Student: The target is a GyrI-like domain-containing protein from Bacillales: MNMKVDTLPNYRLSYVRQIGPYGPGNIQAMETLKKWAEQNHLLGESAIILGIPQDNPETTLPENCRYDACIVISNEYQIDHSIRETKRI

The starting minibinder is: MIKLNKKENYIIRAKMKKKNLEKKIKELLKIVKALAKYLGVDDYAPMIHNTDDKEIEKLAKKYGIPYIPLADISDDDIVYIDVILFKN

In silico complex, binder last:
Amino acid sequence: MNMKVDTLPNYRLSYVRQIGPYGPGNIQAMETLKKWAEQNHLLGESAIILGIPQDNPETTLPENCRYDACIVISNEYQIDHSIRETKRI
Amino acid sequence: MIKLNKKENYIIRAKMKKKNLEKKIKELLKIVKALAKYLGVDDYAPMIHNTDDKEIEKLAKKYGIPYIPLADISDDDIVYIDVILFKN
Repeated sequence: MNMKVDTLPNYRLSYVRQIGPYGPGNIQAMETLKKWAEQNHLLGESAIILGIPQDNPETTLPENCRYDACIVISNEYQIDHSIRETKRI
Repeated sequence: MIKLNKKENYIIRAKMKKKNLEKKIKELLKIVKALAKYLGVDDYAPMIHNTDDKEIEKLAKKYGIPYIPLADISDDDIVYIDVILFKN
């Protein structure tokens, strides 16, 4: 088993959130994010996409688990009204 | 001795072969729990990224690990597990 520990930069993220058991349903959130990103010309070769489970499934009821499908955006990007919220990681 | 800055966010990226995968997952989860405790991180979740594979899906379900199949993985014998540790 090869394991690496790296730091993560403070990203500005645009995201789609799914709430519910982690698993196949999270794929839909990622597909929704990717379609939005494509429509907004954010899908280049340098695009950074992250799937982030926000809640620990050992201590969180499955129906309350939050999965965020995220794309990194520049600080200058103007968020429109069609997708929810930026956040910092 | 490893000196990690507790003010930073970290990603643990594990790469392993499928042989003895369940034992390796258990070992990884112990290491992650210990590191999270050292960093003062209370909330984290591992995530498995691999091609669509029913054996891996069964293990992910058994240990409560999110499983997101990715088409970009070129080696069917390799499993990637990522864990993001967020500073509060």

Tutor: Every structure and binding effect we discuss is predicted, not measured.

Student: What does M16L do to the binder?

Tutor: It is expected to help, and becomes the running best. Leu16, on the first strand, rests against target Met1 just as methionine does. The pose shifts, bringing binder Ala45 against target Pro57. The less flexible leucine may settle more readily.

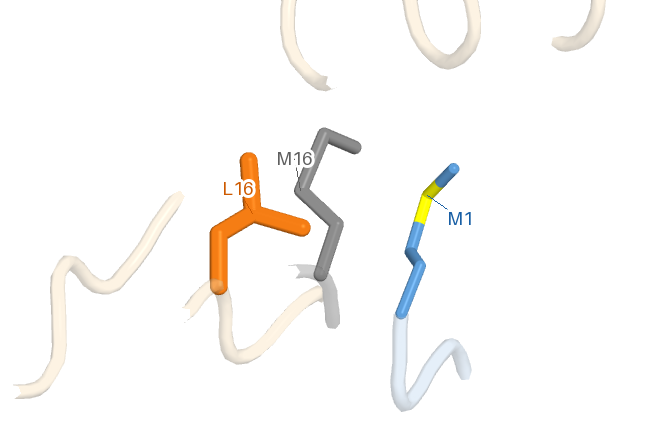
M16L beside target Met1, with the old side chain gray, the new orange and target residues blue. Dashes in these pictures mark polar contacts in a single prediction; the discussion ignores those that don't recur across predictions.

Student: And F86I?

Tutor: The calculation strongly favors it, so it is carried forward. In this binder loop, phenylalanine reaches only target Ile89, while isoleucine also meets Ile52. A compact, branched side chain probably fits these hydrophobic neighbors better than a flat ring.

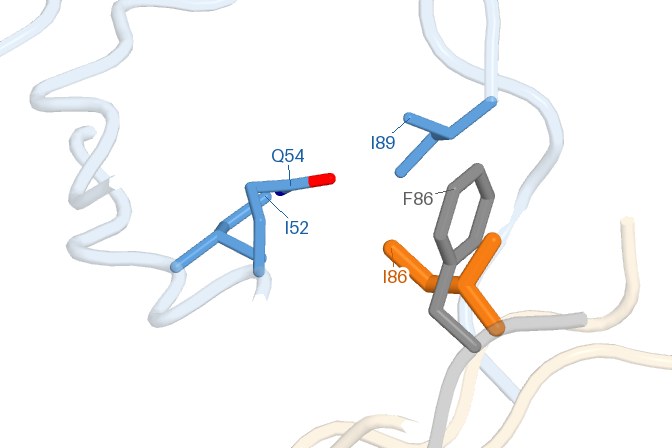
F86I with target Ile52, Gln54 and Ile89.

Student: What about N9Q?

Tutor: It scores far below the running best. This loop position keeps its backbone hydrogen bond to target Leu8, but the pose shifts, separating binder Ile12 from target Val5 and binder Ala45 from target Pro57. The extra side-chain length may be hard to accommodate.

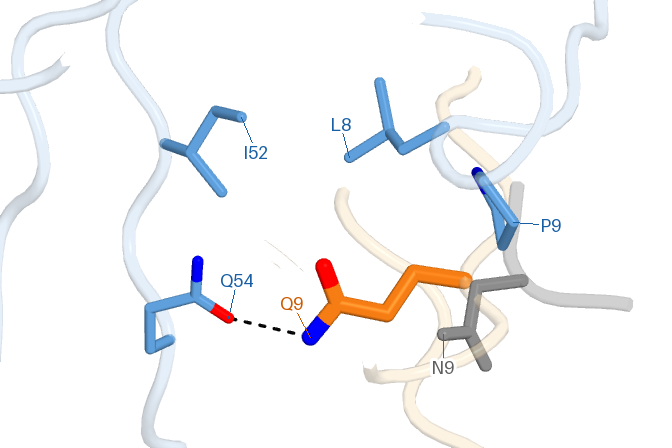
N9Q with target Leu8, Pro9, Ile52 and Gln54, the old binder overlaid on the new pose.

Student: How does I11V fare?

Tutor: The predicted effect is strongly negative. On the first strand, valine retains isoleucine's backbone hydrogen bond and packing with target Asp6, and adds Leu8. Binder Ile68 loses target Ile27, but the contacts don't explain so large a drop.

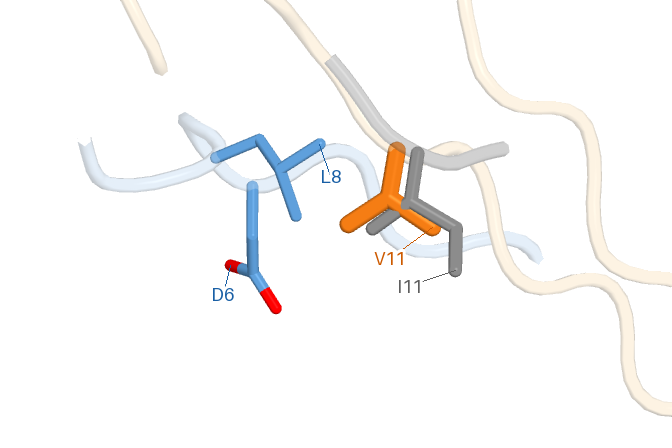
I11V with target Asp6 and Leu8.

Student: And N9L+K33H+P69Y?

Tutor: The variant is heavily disfavored, and cannot be placed reliably on the target. Beforehand, binder Asn9 bonds to target Leu8, helical Lys33 grazes target Glu58, and loop Pro69 leans on target Ile27. The new contacts and the responsible mutation are unclear.

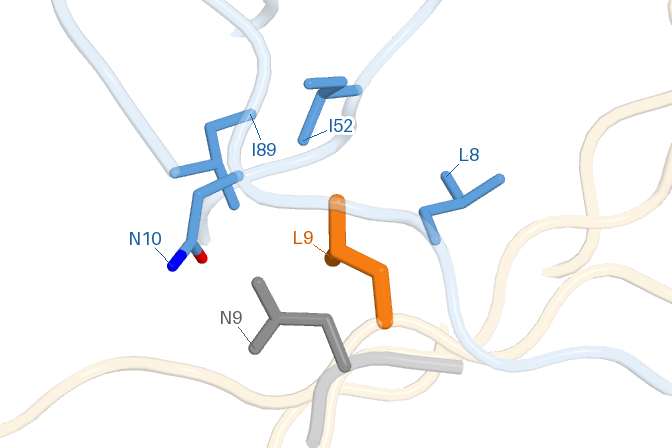
N9L with target Leu8, Asn10, Ile52 and Ile89.

Student: What happens with I2L+K24D+D43N?

Tutor: It scores above the running best and replaces it. Binder position 2 makes no lasting contact either way. Helical Asp24 sits against target Met1, which lysine only brushes. In a binder loop, Asn43 nestles against target Asp55, where aspartate puts two negative charges together. Relieving that repulsion plausibly helps, though no mutation is isolated.

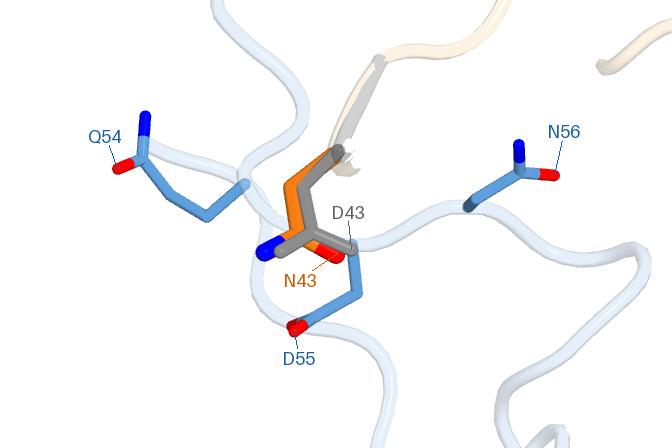
D43N with target Gln54, Asp55 and Asn56.

Student: And R13Q+L16F+D24K?

Tutor: This is expected to hurt considerably. Binder Gln13 preserves arginine's backbone bond to target Lys4, and Phe16 still meets target Met1, but restoring Lys24 loosens contact with Met1. Losing arginine's charge or adding a bulky ring could also matter.

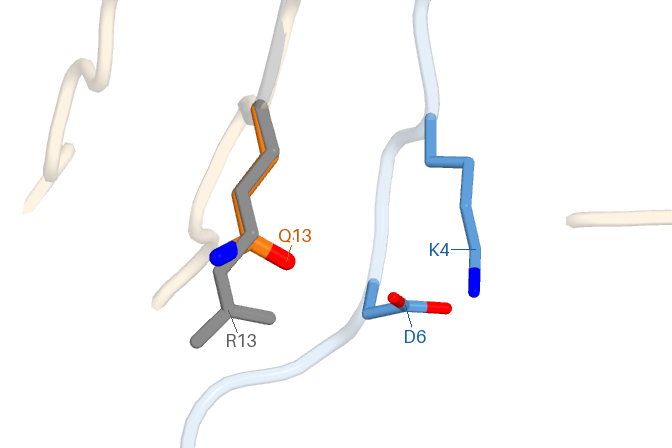
R13Q with target Lys4 and Asp6.

Student: What does I11R do?

Tutor: It lands far below the running best. Arginine keeps the backbone bond, forms a salt bridge with target Asp6 and touches Leu8. However, binder Asn9 loses its packing against target Leu8 and its hydrogen bond to target Asn10. An added charge pair need not improve the whole interface.

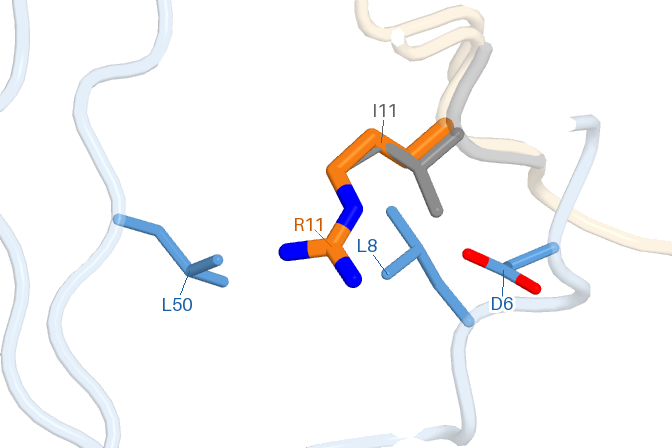
I11R with target Asp6, Leu8 and Leu50.

Student: How about L28Y?

Tutor: The predicted effect is about neutral, so leucine stays. From the first helix, tyrosine extends leucine's contact with target Met1 to Met3, while binder Ile68 loses target Gly23. There seems to be room for a ring, without clear benefit.

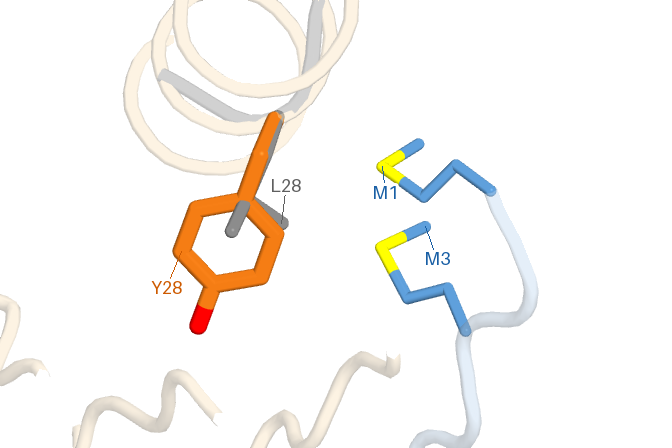
L28Y with target Met1 and Met3.

Student: And N9Q+I11V+L28A?

Tutor: The calculation strongly disfavors it. Binder Gln9 lacks the hydrogen bond to target Asn10, Val11 trades packing against target Asp6 for Leu8, and little Ala28 hardly reaches target Met1. N9Q and I11V each score poorly alone, so alanine's share is unknown.

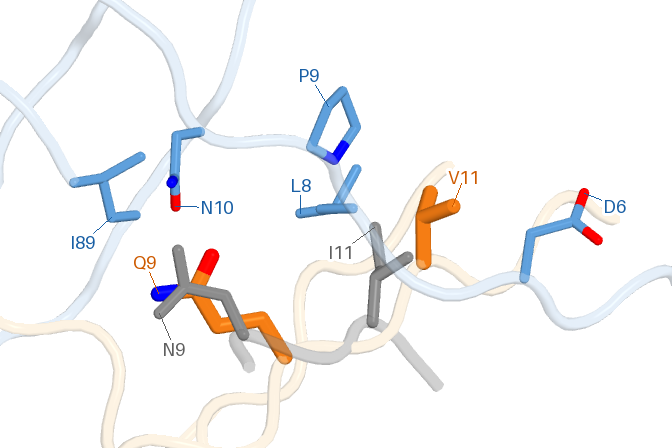
N9Q and I11V with target Asp6, Leu8, Pro9, Asn10 and Ile89.

Student: What about N43K?

Tutor: It is expected to hurt badly. Lysine could in principle pair with target Asp55, yet it leaves that residue for Gln54. Binder Ile12 also loses target Met3 and Val5. The site may suit a short, neutral side chain better than an opposite charge.

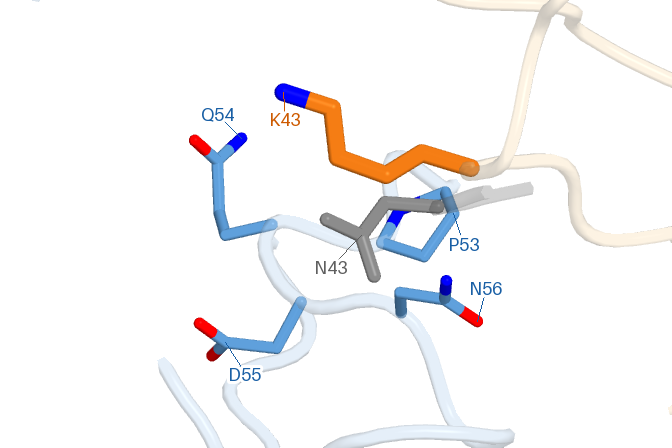
N43K with target Pro53, Gln54, Asp55 and Asn56, the old binder superimposed on the new pose.

Student: And Y44W+L70G+I86M?

Tutor: These loop mutations together score far below the running best. Binder Trp44, like tyrosine, only skims target Asn56 and Pro57; Gly70 gives up a faint touch on target Met30; Met86 keeps target Ile89. Such small changes explain little, though glycine and methionine may add costly flexibility.

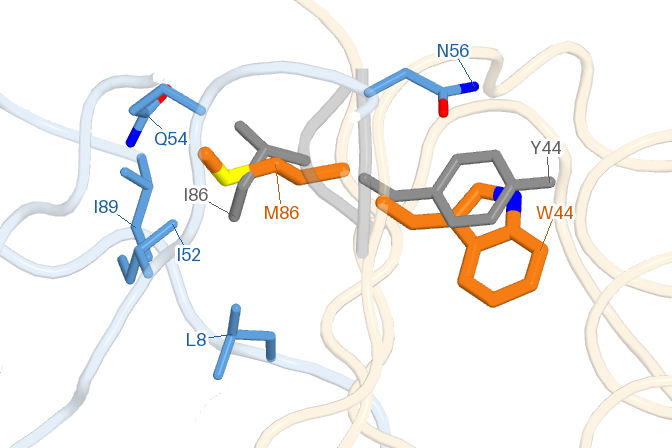
I86M and Y44W with target Leu8, Ile52, Gln54, Asn56 and Ile89.

Student: How does I11H do?

Tutor: The predicted effect is negative and large. Histidine holds the backbone bond to target Asp6 but loses the side-chain packing. With valine and arginine also disfavored, isoleucine's particular size and shape appear to matter.

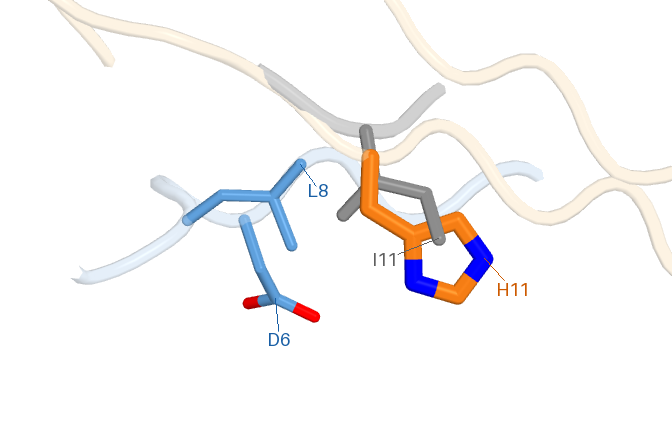
I11H with target Asp6 and Leu8.

Student: And I68Q?

Tutor: It is disfavored by the calculation. In this binder loop, isoleucine lies against target Gly23, Asn26 and Tyr67. Glutamine loses Gly23 and adds a hydrogen bond to target Tyr67, which perhaps fails to repay the cost of taking a polar group out of water.

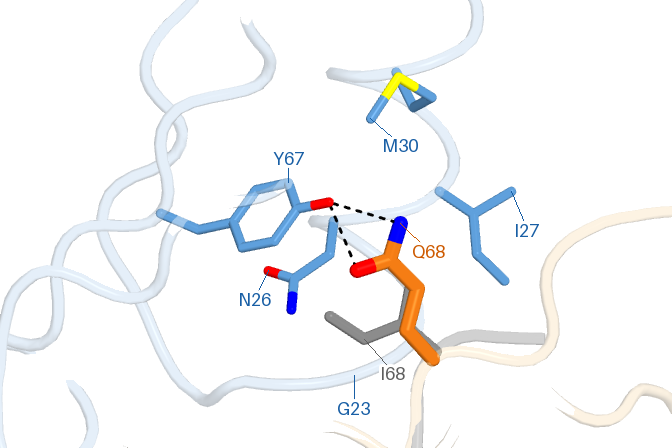
I68Q with target Gly23, Asn26, Ile27, Met30 and Tyr67.

Student: What comes of Y10K+N43E+L70R?

Tutor: It scores far below the running best, in a different pose. Binder Tyr10, on the first strand, covers target Val5 and Thr7; lysine instead hydrogen-bonds to target Gln54. Binder Glu43 and Arg70 make no lasting contact. Losing the ring and restoring negative charge at 43 are both plausible causes.

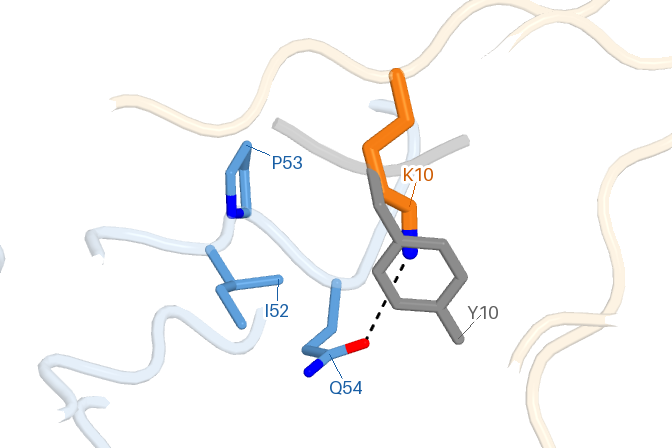
Y10K with target Ile52, Pro53 and Gln54, the old binder overlaid on the new pose.

Student: And N9D+D42S+I84M?

Tutor: The combination is expected to hurt substantially. Binder Asp9 drops the hydrogen bond to target Asn10, while loop Ser42, like aspartate, bonds to target Asn56. On the second strand, Met84 reaches beyond target Ile52 to Leu8 and Leu50. The pose shifts, and lost packing against target Val5, Pro53 and Pro57 may outweigh those additions.

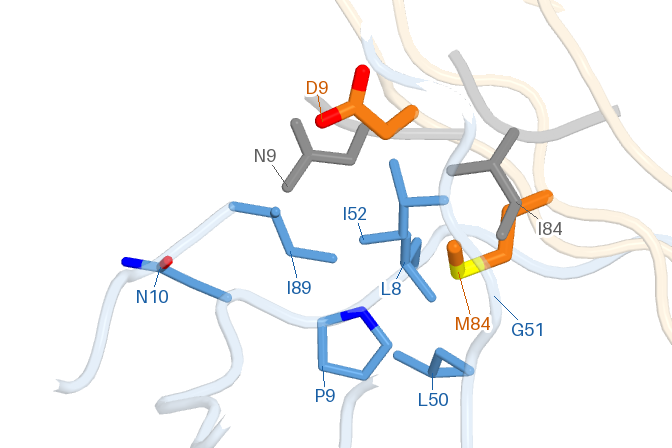
N9D and I84M with target Leu8, Pro9, Asn10, Leu50, Gly51, Ile52 and Ile89.

Student: What about R13W+A45L+Y67R?

Tutor: The predicted effect is negative. Binder Trp13 keeps the backbone bond to target Lys4 and adds a hydrogen bond to Asp6. Loop Leu45 swaps target Pro57 for Tyr22, and binder position 67 remains peripheral. Binder Asn9 and Ile12 both lose contacts, suggesting a poorer fit along the strand.

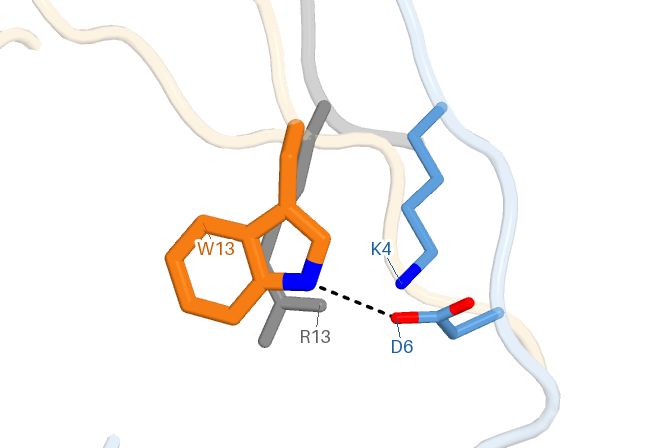
R13W with target Lys4 and Asp6.

Student: And L28V+M47S+P66W?

Tutor: The calculation disfavors it by a wide margin. Binder Val28 still meets target Met1, but loop Ser47 gives up methionine's contact with target Pro53. Binder Trp66 leaves target Tyr22 for Asn26, Ile27 and Tyr67. The pose shifts and target Asn56 and Pro57 lose partners, so the new contacts may come at the neighboring loop's expense.

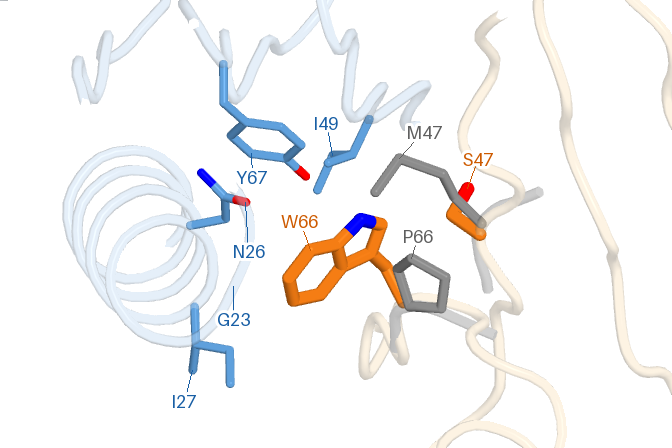
P66W and M47S with target Gly23, Asn26, Ile27, Ile49 and Tyr67, the old binder superimposed on the new pose.

Student: Which design is best overall?

Tutor: The one carrying M16L, F86I and I2L+K24D+D43N. It scores far above the start, with a confidently predicted interface: MLKLNKKENYIIRAKLKKKNLEKDIKELLKIVKALAKYLGVDNYAPMIHNTDDKEIEKLAKKYGIPYIPLADISDDDIVYIDVILIKN

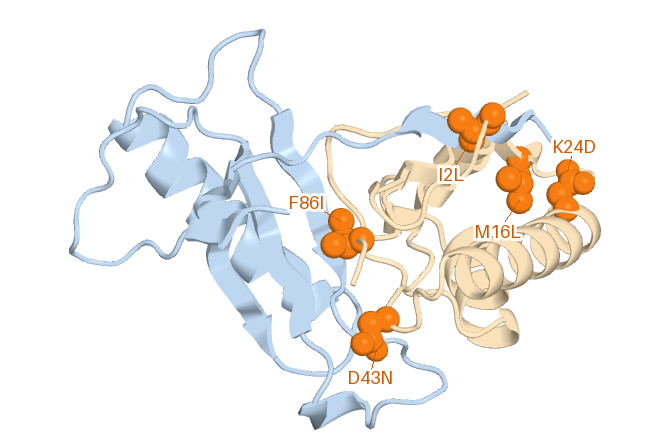
The final complex, target pale blue and binder pale orange, with side chains changed from the start as orange spheres.

Student: What does this target want from a binder?

Tutor: The predictions favor pairing with its N-terminal strand, through backbone bonds from binder positions 9, 11, 13 and 15 to target Leu8, Asp6, Lys4 and Asn2. Here they prefer asparagine at 9 and isoleucine at 11, with binder Tyr10 and Ile12 covering target Val5. Target Met1 and Met3 take hydrophobic partners, including Leu16, Leu28 and Ile31, with Asp24 alongside.

Elsewhere, the favored design sets branched Ile84 and Ile86 against target Ile52 and Ile89, neutral Asn43 beside target Asp55, nonpolar Ala45 and Met47 against target Pro53, and Ile68 against target Tyr67. The calculations argue against charge at 43, a polar replacement at 68, and even conservative swaps at 9 or 11. Extra hydrogen bonds or salt bridges appear not to pay when existing contacts are lost.